Side-chain requirements for a minibinder against a Haloquadratum DUF447 protein

A surface that places charged side chains beside nonpolar ones and exposed backbone poses a mixed chemical problem: a binder must cover the nonpolar groups while compensating the polar ones for the water they lose. The site considered here, on a DUF447 family protein from Haloquadratum, is such a surface, and its designed partner is a 65-residue minibinder. All structures are computed, and each change in binding reflects a model's assessment of the predicted interface rather than a measurement.

Target sequence: MTDTSTAWPVGLRGVTESIVTTHGPNDRWNAAALGLHAPDPHPGQKSDHTSDNKNVDSTQDSSKSYDSGTTAVKTSTEAKSGAESTNRSIITATTWGNTRTRRNFHREGGGVIQFVSDPRAFVAAATTIYEVDEPVLDTAHAWAEVTAERLEQGERGGTQWEQWAIQPVETGVIDRTVPTINRGFAAVIDATVAASRLNVASYDTDTLLDRLRYFAETVDRCGGPREQAAFAQLDSVTEWRSQVDEPEAIPVFDE

Starting binder sequence: MDEFGFDDEDREDVQRRLDAAAEEYAGDADAKYEGLKQAFYDFLHDHGLVEDKDVDEWVDEYLAQ

A model of the two together, with the target as the first chain:
């Protein structure tokens, strides 16, 4: 990306999980999880489309392969392959379904991305209707006010998706920390994904419950107090423990 | 219903899904109950929500109207 515009306040690679706040019609800000996809430095590799966290239904690539893009590319006599390659440096995000983020992107044209290290904030944004009065969360380490321009849309398994170009127009850094790797934090993130798919007909509930059991054990072994509290928040919004065998053998956490 | 903070668009969509499930399983109360629960889960999923702890209360509220 050229540096004549606003740069992201953090390094982005692969898929970086964030929280996006978007201004709603009720004059409040909806907070939701949003995966930010960095451009692939080797175009032509597959599967960038599979890594959304919230209510993502990315197991069915067939709907993408039949997509209108193939037909449109075929009929374009302008041969604009060069024009499409100029968009490869853009950060993208995908909205799955008729979420408030999608609706607010259409109405407002953007929002505010936050980068947090508090897993409790992420669980709230990923699993609930979470609305706040101000666009930047108290727990944010950095933020970016962004525009969102729709690039593509399609449907997979009956679920509409839209891909957005996400470009920063103003940013801020509130607190800088030395990055570390906490396996409990990662387990909380993946637990929110598994929980978001429970009792959805296109997913195997038993497999998801096995994952949640594994992630609870990982949080018990590797998480700190915040990760344990975040998993307890997840437990407060879903009934997954009532659906497993021997639930008393699975770690339980305090909020 | 309002405990989740649903807006008018959310409420309209979930009502449509519940009505369809109730019609599909008319005449079998147990199947109807489970069908209504599944309609709620599908609605939550399509709207990026996980708050399924009170689904039984929502189904009971629908059936009482």
């Amino acid at each position: 990306m050229t540096d004549t515009s606003t740069a992201w306040p953090v390094g982005l690679r692969g898929v970086t999980e964030s929280i996006v706040t978007t201004h709603g019609p009720n004059d409040r800000w909806n907070a939701a999880a949003l995966g930010l996809h960095a451009p692939d430095p080797h175009p032509g590799q597959k599967s960038d489309h599979t890594s959304d966290n919230k209510n993502v239904d990315s197991t069915q690539d067939s709907s993408k392969s039949y997509d209108s893009g193939t037909t449109a590319v075929k009929t374009s006599t302008e041969a604009k392959s060069g024009a499409e390659s100029t968009n490869r440096s853009i950060i993208t995000a995908t909205t799955w379904g008729n979420t408030r983020t999608r609706r607010n992107f259409h109405r407002e044209g953007g929002g505010v991305i936050q980068f947090v290290s508090d897993p409790r904030a992420f669980v709230a944004a990923a699993t609930t209707i979470y609305e706040v009065d101000e666009p930047v969360l108290d727990t944010a380490h950095a933020w970016a006010e962004v525009t969102a321009e729709r690039l593509e849309q399609g449907e997979r398994g009956g679920t509409q998706w839209e891909q957005w170009a996400i470009q920063p127009v103003e940013t801020g850094v509130i607190d800088r920390t030395v990055p570390t790797i906490n396996r409990g934090f990662a387990a909380v993130i993946d637990a929110t994904v598994a929980a978001s798919r429970l009792n959805v007909a296109s997913y195997d509930t038993d497999t998801l419950l096995d994952r949640l059991r594994y992630f609870a054990e990982t949080v018990d072994r590797c998480g700190g107090p915040r990760e344990q509290a975040a998993f307890a928040q997840l437990d407060s919004v879903t009934e997954w423990r009532s659906q497993v065998d021997e639930p008393e053998a699975i770690p339980v956490f305090d909020e | 219903m309002d405990e989740f903070g649903f807006d008018d668009e959310d409420r309209e969509d979930v009502q449509r899904r519940l009505d369809a499930a109730a019609e599909e399983y008319a005449g079998d109360a147990d199947a109807k109950y489970e069908g209504l629960k599944q309609a709620f889960y599908d609605f939550l999923h399509d709207h990026g929500l996980v708050e399924d702890k009170d689904v039984d209360e929502w189904v009971d509220e629908y059936l009482a109207q």

In the starting model, binder residues D7, E9 and D10 gather around target R100 and R103. The binder's second helix runs past target N98 and N199, the following loop lies against target T127 to I129, and the third helix begins beside target V237. Each trial mutates the parent, meaning the best binder so far, and is compared with it.

In trial 1, D7->G gives a far poorer predicted binder. The parent's aspartate sits in a loop and forms salt bridges with target R100 and R103, whereas the variant cannot be placed confidently. Glycine removes the charge and loosens the backbone, and either could contribute.

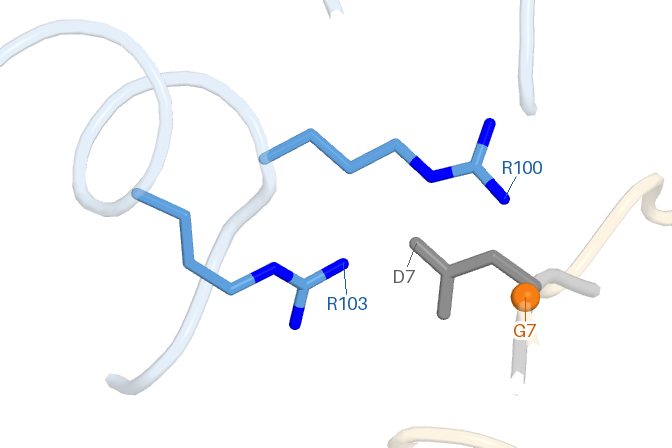
D7->G laid onto the parent's pose near target R100 and R103, with the old side chain in gray, the new residue in orange and target residues in blue. Here and below, any dashes link polar atoms that lie close in one sampled model; the text follows the consensus of the predictions, so the two can differ.

Trial 2, D46->N, is predicted to improve binding, and the variant becomes the parent. Both residues make the same backbone-to-backbone hydrogen bond from the second helix to target N98, so the contacts do not explain the gain. Shedding a charge that has no salt-bridge partner may make this position easier to bury.

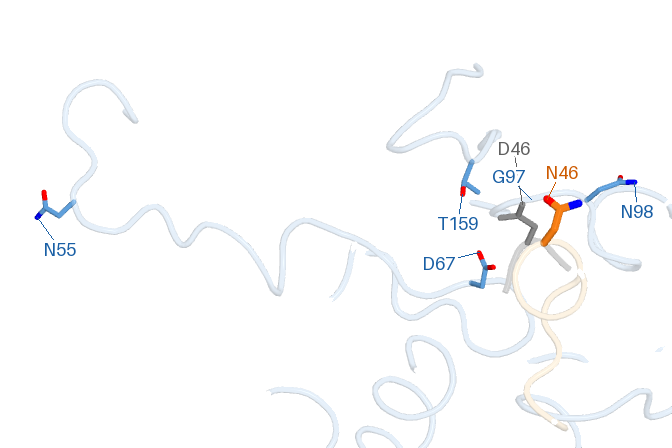
D46->N with target G97, N98 and T159.

With F6->Q, trial 3 ranks far worse. The binder's loop phenylalanine rests against target I129, and with glutamine the model finds no reliable arrangement. A polar amide is probably a poor substitute for an aromatic ring against this hydrocarbon side chain.

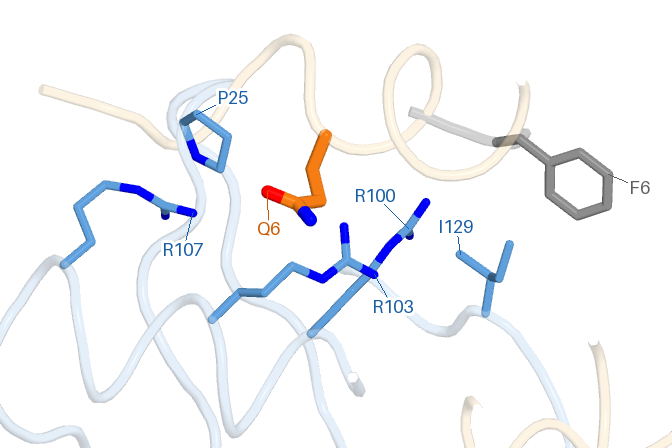
F6->Q laid onto the parent's pose, with target R100, R103 and I129.

Trial 4 introduces Y41->Q and leaves predicted binding about the same, so the tyrosine stays. Either residue lies against target N199 from the second helix, suggesting that this contact does not need a ring. A hydrogen bond from binder H47 to target R103 disappears without evident cost.

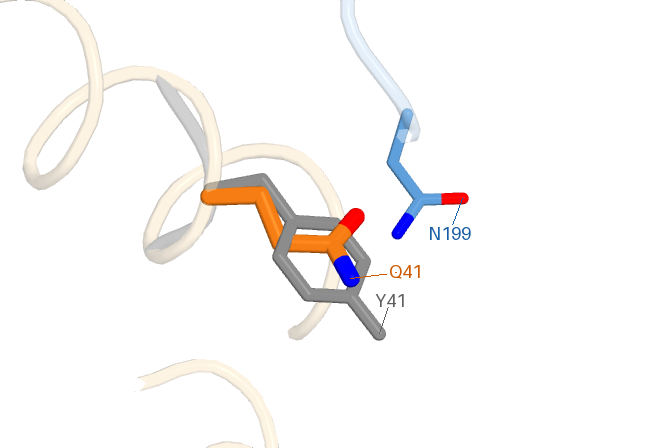
Y41->Q beside target N199.

Trial 5 combines D10->Y with H47->S, and the variant is much less likely to bind, by the model. In the parent, D10 on the first helix pairs with target R100 and R103, while H47 on the second hydrogen-bonds to target R103 and the backbone of target N98. The variant has no dependable pose. Losing the carboxylate is a plausible cause, but this trial cannot separate the mutations.

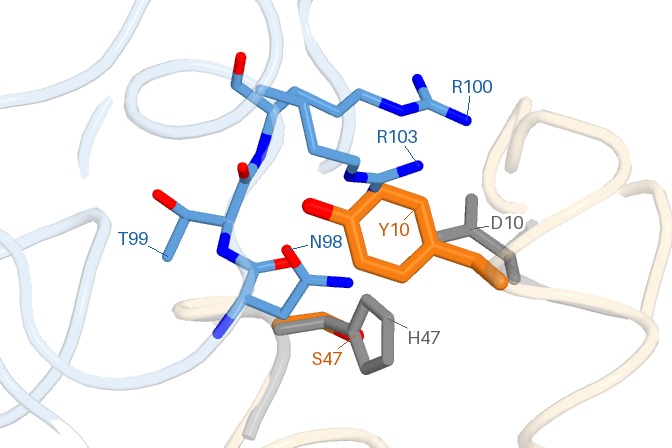
D10->Y and H47->S laid onto the parent's pose, with target N98, R100 and R103.

The pairing of D52->F and K53->A in trial 6 is expected to hurt greatly. At the start of the third helix, binder D52 hydrogen-bonds to target N199, T238 and the V237 backbone. Binder K53 bonds to the backbone of target D235 and lies along target S236 to E239. With a bulky ring at one position and a shortened side chain at the other, the binder's placement becomes uncertain, and either change could be responsible.

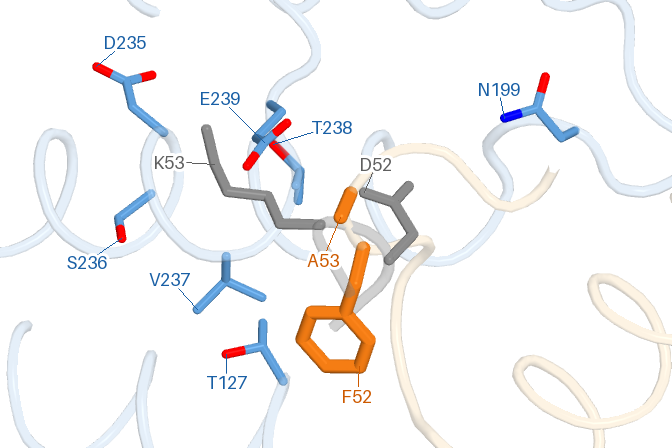
D52->F and K53->A with target N199 and D235 to E239.

In trial 7, D7->Q is predicted to impair binding severely. The model no longer settles on a convincing complex once the salt bridges to target R100 and R103 are removed. Glutamine is polar and lacks glycine's unusual backbone freedom, so the missing negative charge becomes the likelier explanation for both results.

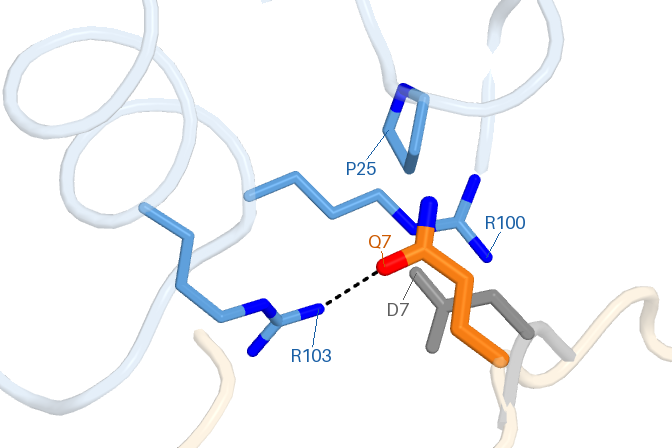
D7->Q with target P25, R100 and R103.

Trial 8 makes E51->L and D52->N together and yields a better predicted binder, so both are carried forward. The loop glutamate lay against target V237, while leucine only grazes target T127, T128 and V237. Binder N52 keeps the backbone hydrogen bond to target V237 but gives up the contacts with target N199 and T238. Binder H47 also loses its bond to target R103, and binder K53 its packing against target T238. These losses do not explain a gain, though removing acidic groups near target E239 may help. Neither mutation can be credited alone.

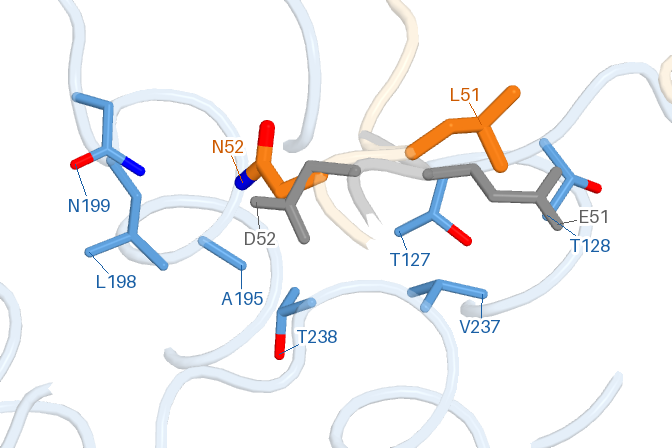
E51->L and D52->N with target T127, T128, N199, V237 and T238.

D7->N, in trial 9, ranks worse. Asparagine merely brushes target R100 and R103, where aspartate formed salt bridges, and binder E9 loses its hydrogen bond to target N98. Keeping aspartate's shape may explain why the penalty is milder than with glycine or glutamine, but all three results point to a need for the charge.

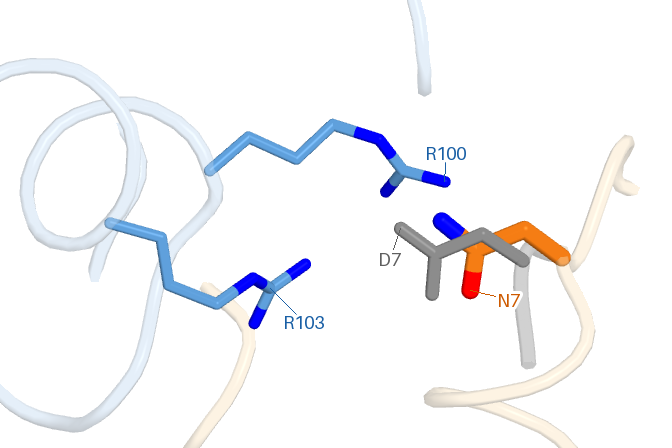
D7->N beside target R100 and R103.

Trial 10, H45->W, ranks level with the parent and is not retained. From the second helix, histidine touches target S65 and V200 and hydrogen-bonds to the backbone of target S196. Tryptophan remains against target V200 and bonds to target T159 instead, an exchange that appears roughly even.

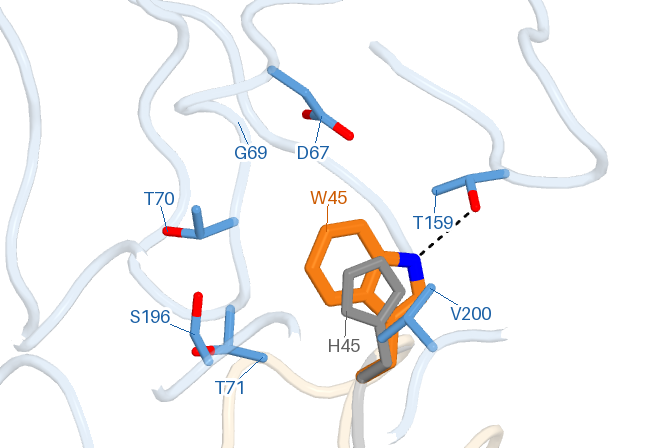
H45->W with target T159, S196 and V200.

In trial 11, D10->H makes the design much less likely to bind, by the model. The aspartate's salt bridges to target R100 and R103 are removed, and no trustworthy pose emerges. Histidine is larger and cannot supply a negative charge, limitations it shares with the tyrosine of trial 5.

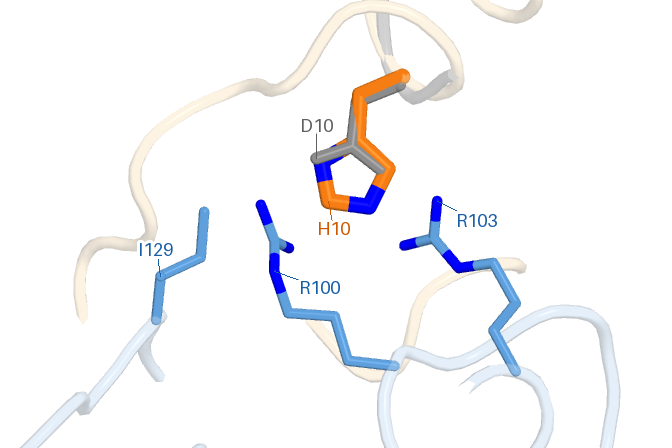
D10->H laid onto the parent's pose, with target R100, R103 and I129.

Trial 12 introduces G48->L, a mutation expected to hurt badly. The glycine, in the loop after the second helix, only skims target T99 and A126. Leucine presses against target T128 and I129, and the binder shifts. Binder E9 gains a salt bridge to target R107, and binder L49 reaches target T127 and S196. However, binder D7 loses its salt bridge to target R103, and binder E9 and Q38 lose hydrogen bonds to target N98 and N199, respectively. The original fit probably depends on glycine's small size or the backbone angles it allows.

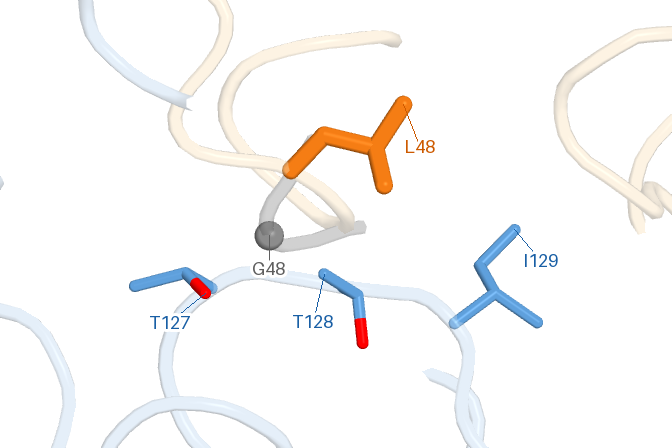
G48->L with the parent laid onto the variant's pose, beside target T127, T128 and I129.

With D54->Y, trial 13 ranks better and supplies the new parent. The aspartate, on the third helix, has no persistent contact with the target. Tyrosine lightly touches target S236, and binder L51 now settles against target V237. So light a touch suggests an indirect benefit, perhaps from firmer neighboring packing or the removal of another negative charge.

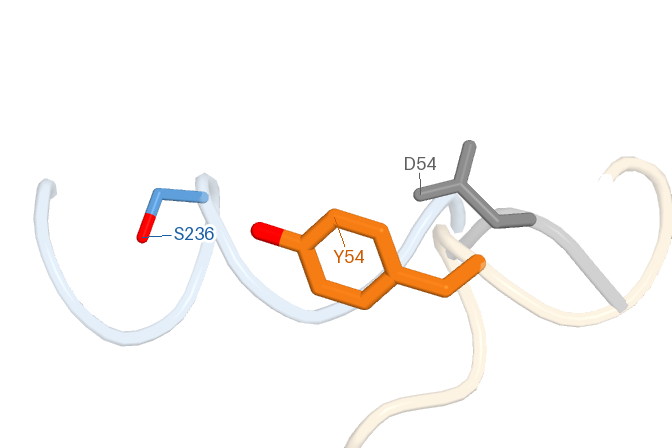
D54->Y beside target S236.

In trial 14, L51->M is expected neither to help nor to hurt, and leucine is kept. Methionine trades leucine's packing against target V237 for glancing contacts with target T127, T128 and V237. A close fit to that valine seems dispensable at this position.

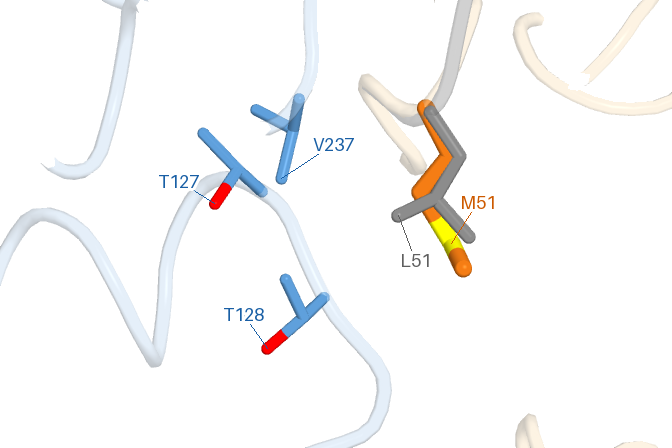
L51->M with target T127, T128 and V237.

Trial 15, N52->H, gives a comparable predicted binder and leaves the parent in place. Both residues hydrogen-bond to target V237 backbone to backbone, which probably explains why the side chain can be exchanged.

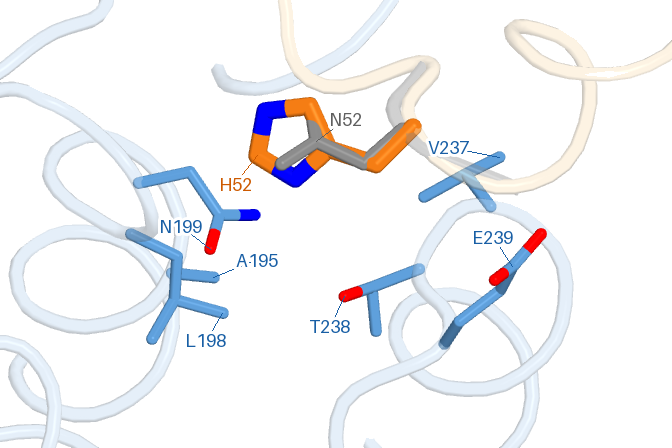
N52->H with target N199, V237, T238 and E239.

L51->V, in trial 16, ranks about the same and is not carried forward. Valine leans on target T128 where leucine met target V237, while binder F4 and N52 gain contacts with target I129 and T238, respectively. Together with methionine, it suggests that this loop position accepts nonpolar side chains of several shapes.

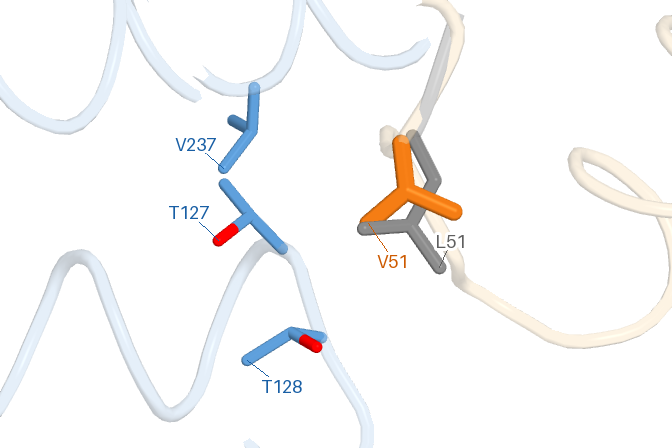
L51->V with target T127, T128 and V237.

Trial 17 makes H47->Q with little change in predicted binding, so histidine remains. Glutamine preserves the hydrogen bond to the backbone of target N98 and adds one to target R103. Meanwhile, binder D56 comes close to the like-charged target E239. These effects may cancel, or the added bond may matter little, as trial 4 suggested.

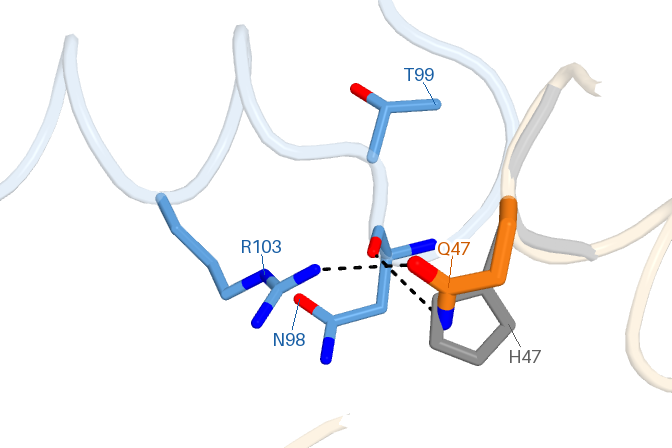
H47->Q with target N98, T99 and R103.

Trial 18 combines V50->Y with Y54->A and produces a far poorer predicted binder. The new loop tyrosine keeps valine's backbone hydrogen bond to target T127 and its packing against target T127 and S196, but not A195. Alanine loses the light touch on target S236. Binder K53 no longer rests on target V237, although binder L51 and N52 gain contacts with target T128 and T238. A ring may fit poorly at binder position 50, but its effect cannot be separated from the loss of Y54.

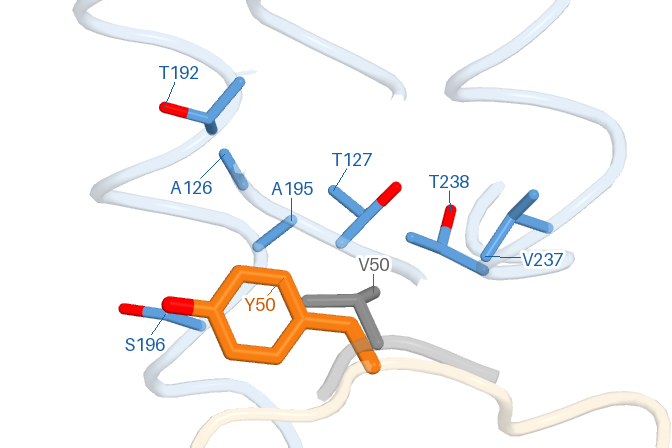
V50->Y with target T127, A195, S196 and V237.

The best design overall is that of trial 13, which carries D46->N, E51->L, D52->N and D54->Y. It ranks far better than the starting binder, and its interface is predicted with confidence.

Its sequence is: MDEFGFDDEDREDVQRRLDAAAEEYAGDADAKYEGLKQAFYDFLHNHGLVLNKYVDEWVDEYLAQ

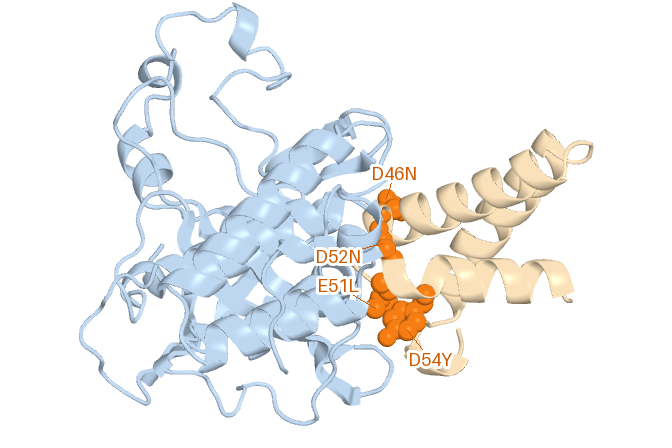
The whole final complex, with the target in pale blue, the binder in pale orange and the side chains that differ from the start as orange spheres.

Against this target, the predictions favor negative charge where it has a partner. Aspartates at binder positions 7 and 10 engage target R100 and R103, and every variant replacing either ranks worse. By contrast, each retained mutation replaces an acid that forms no salt bridge with the target by a neutral residue: asparagine at 46 and 52, leucine at 51 and tyrosine at 54. The predictions also favor phenylalanine at binder position 6 against target I129 and glycine at 48. Binder V50 and K53, whose backbones bond to target T127 and V237, are prudent to keep, although each was changed only in a pair.

There is more latitude at binder positions 41, 45, 47, 51 and 52, where the single substitutions tried rank alike. The changes to avoid, by the model, are neutralizing the aspartates that face the target's arginines, making position 6 polar and adding bulk at 48, even when that bulk brings new contacts.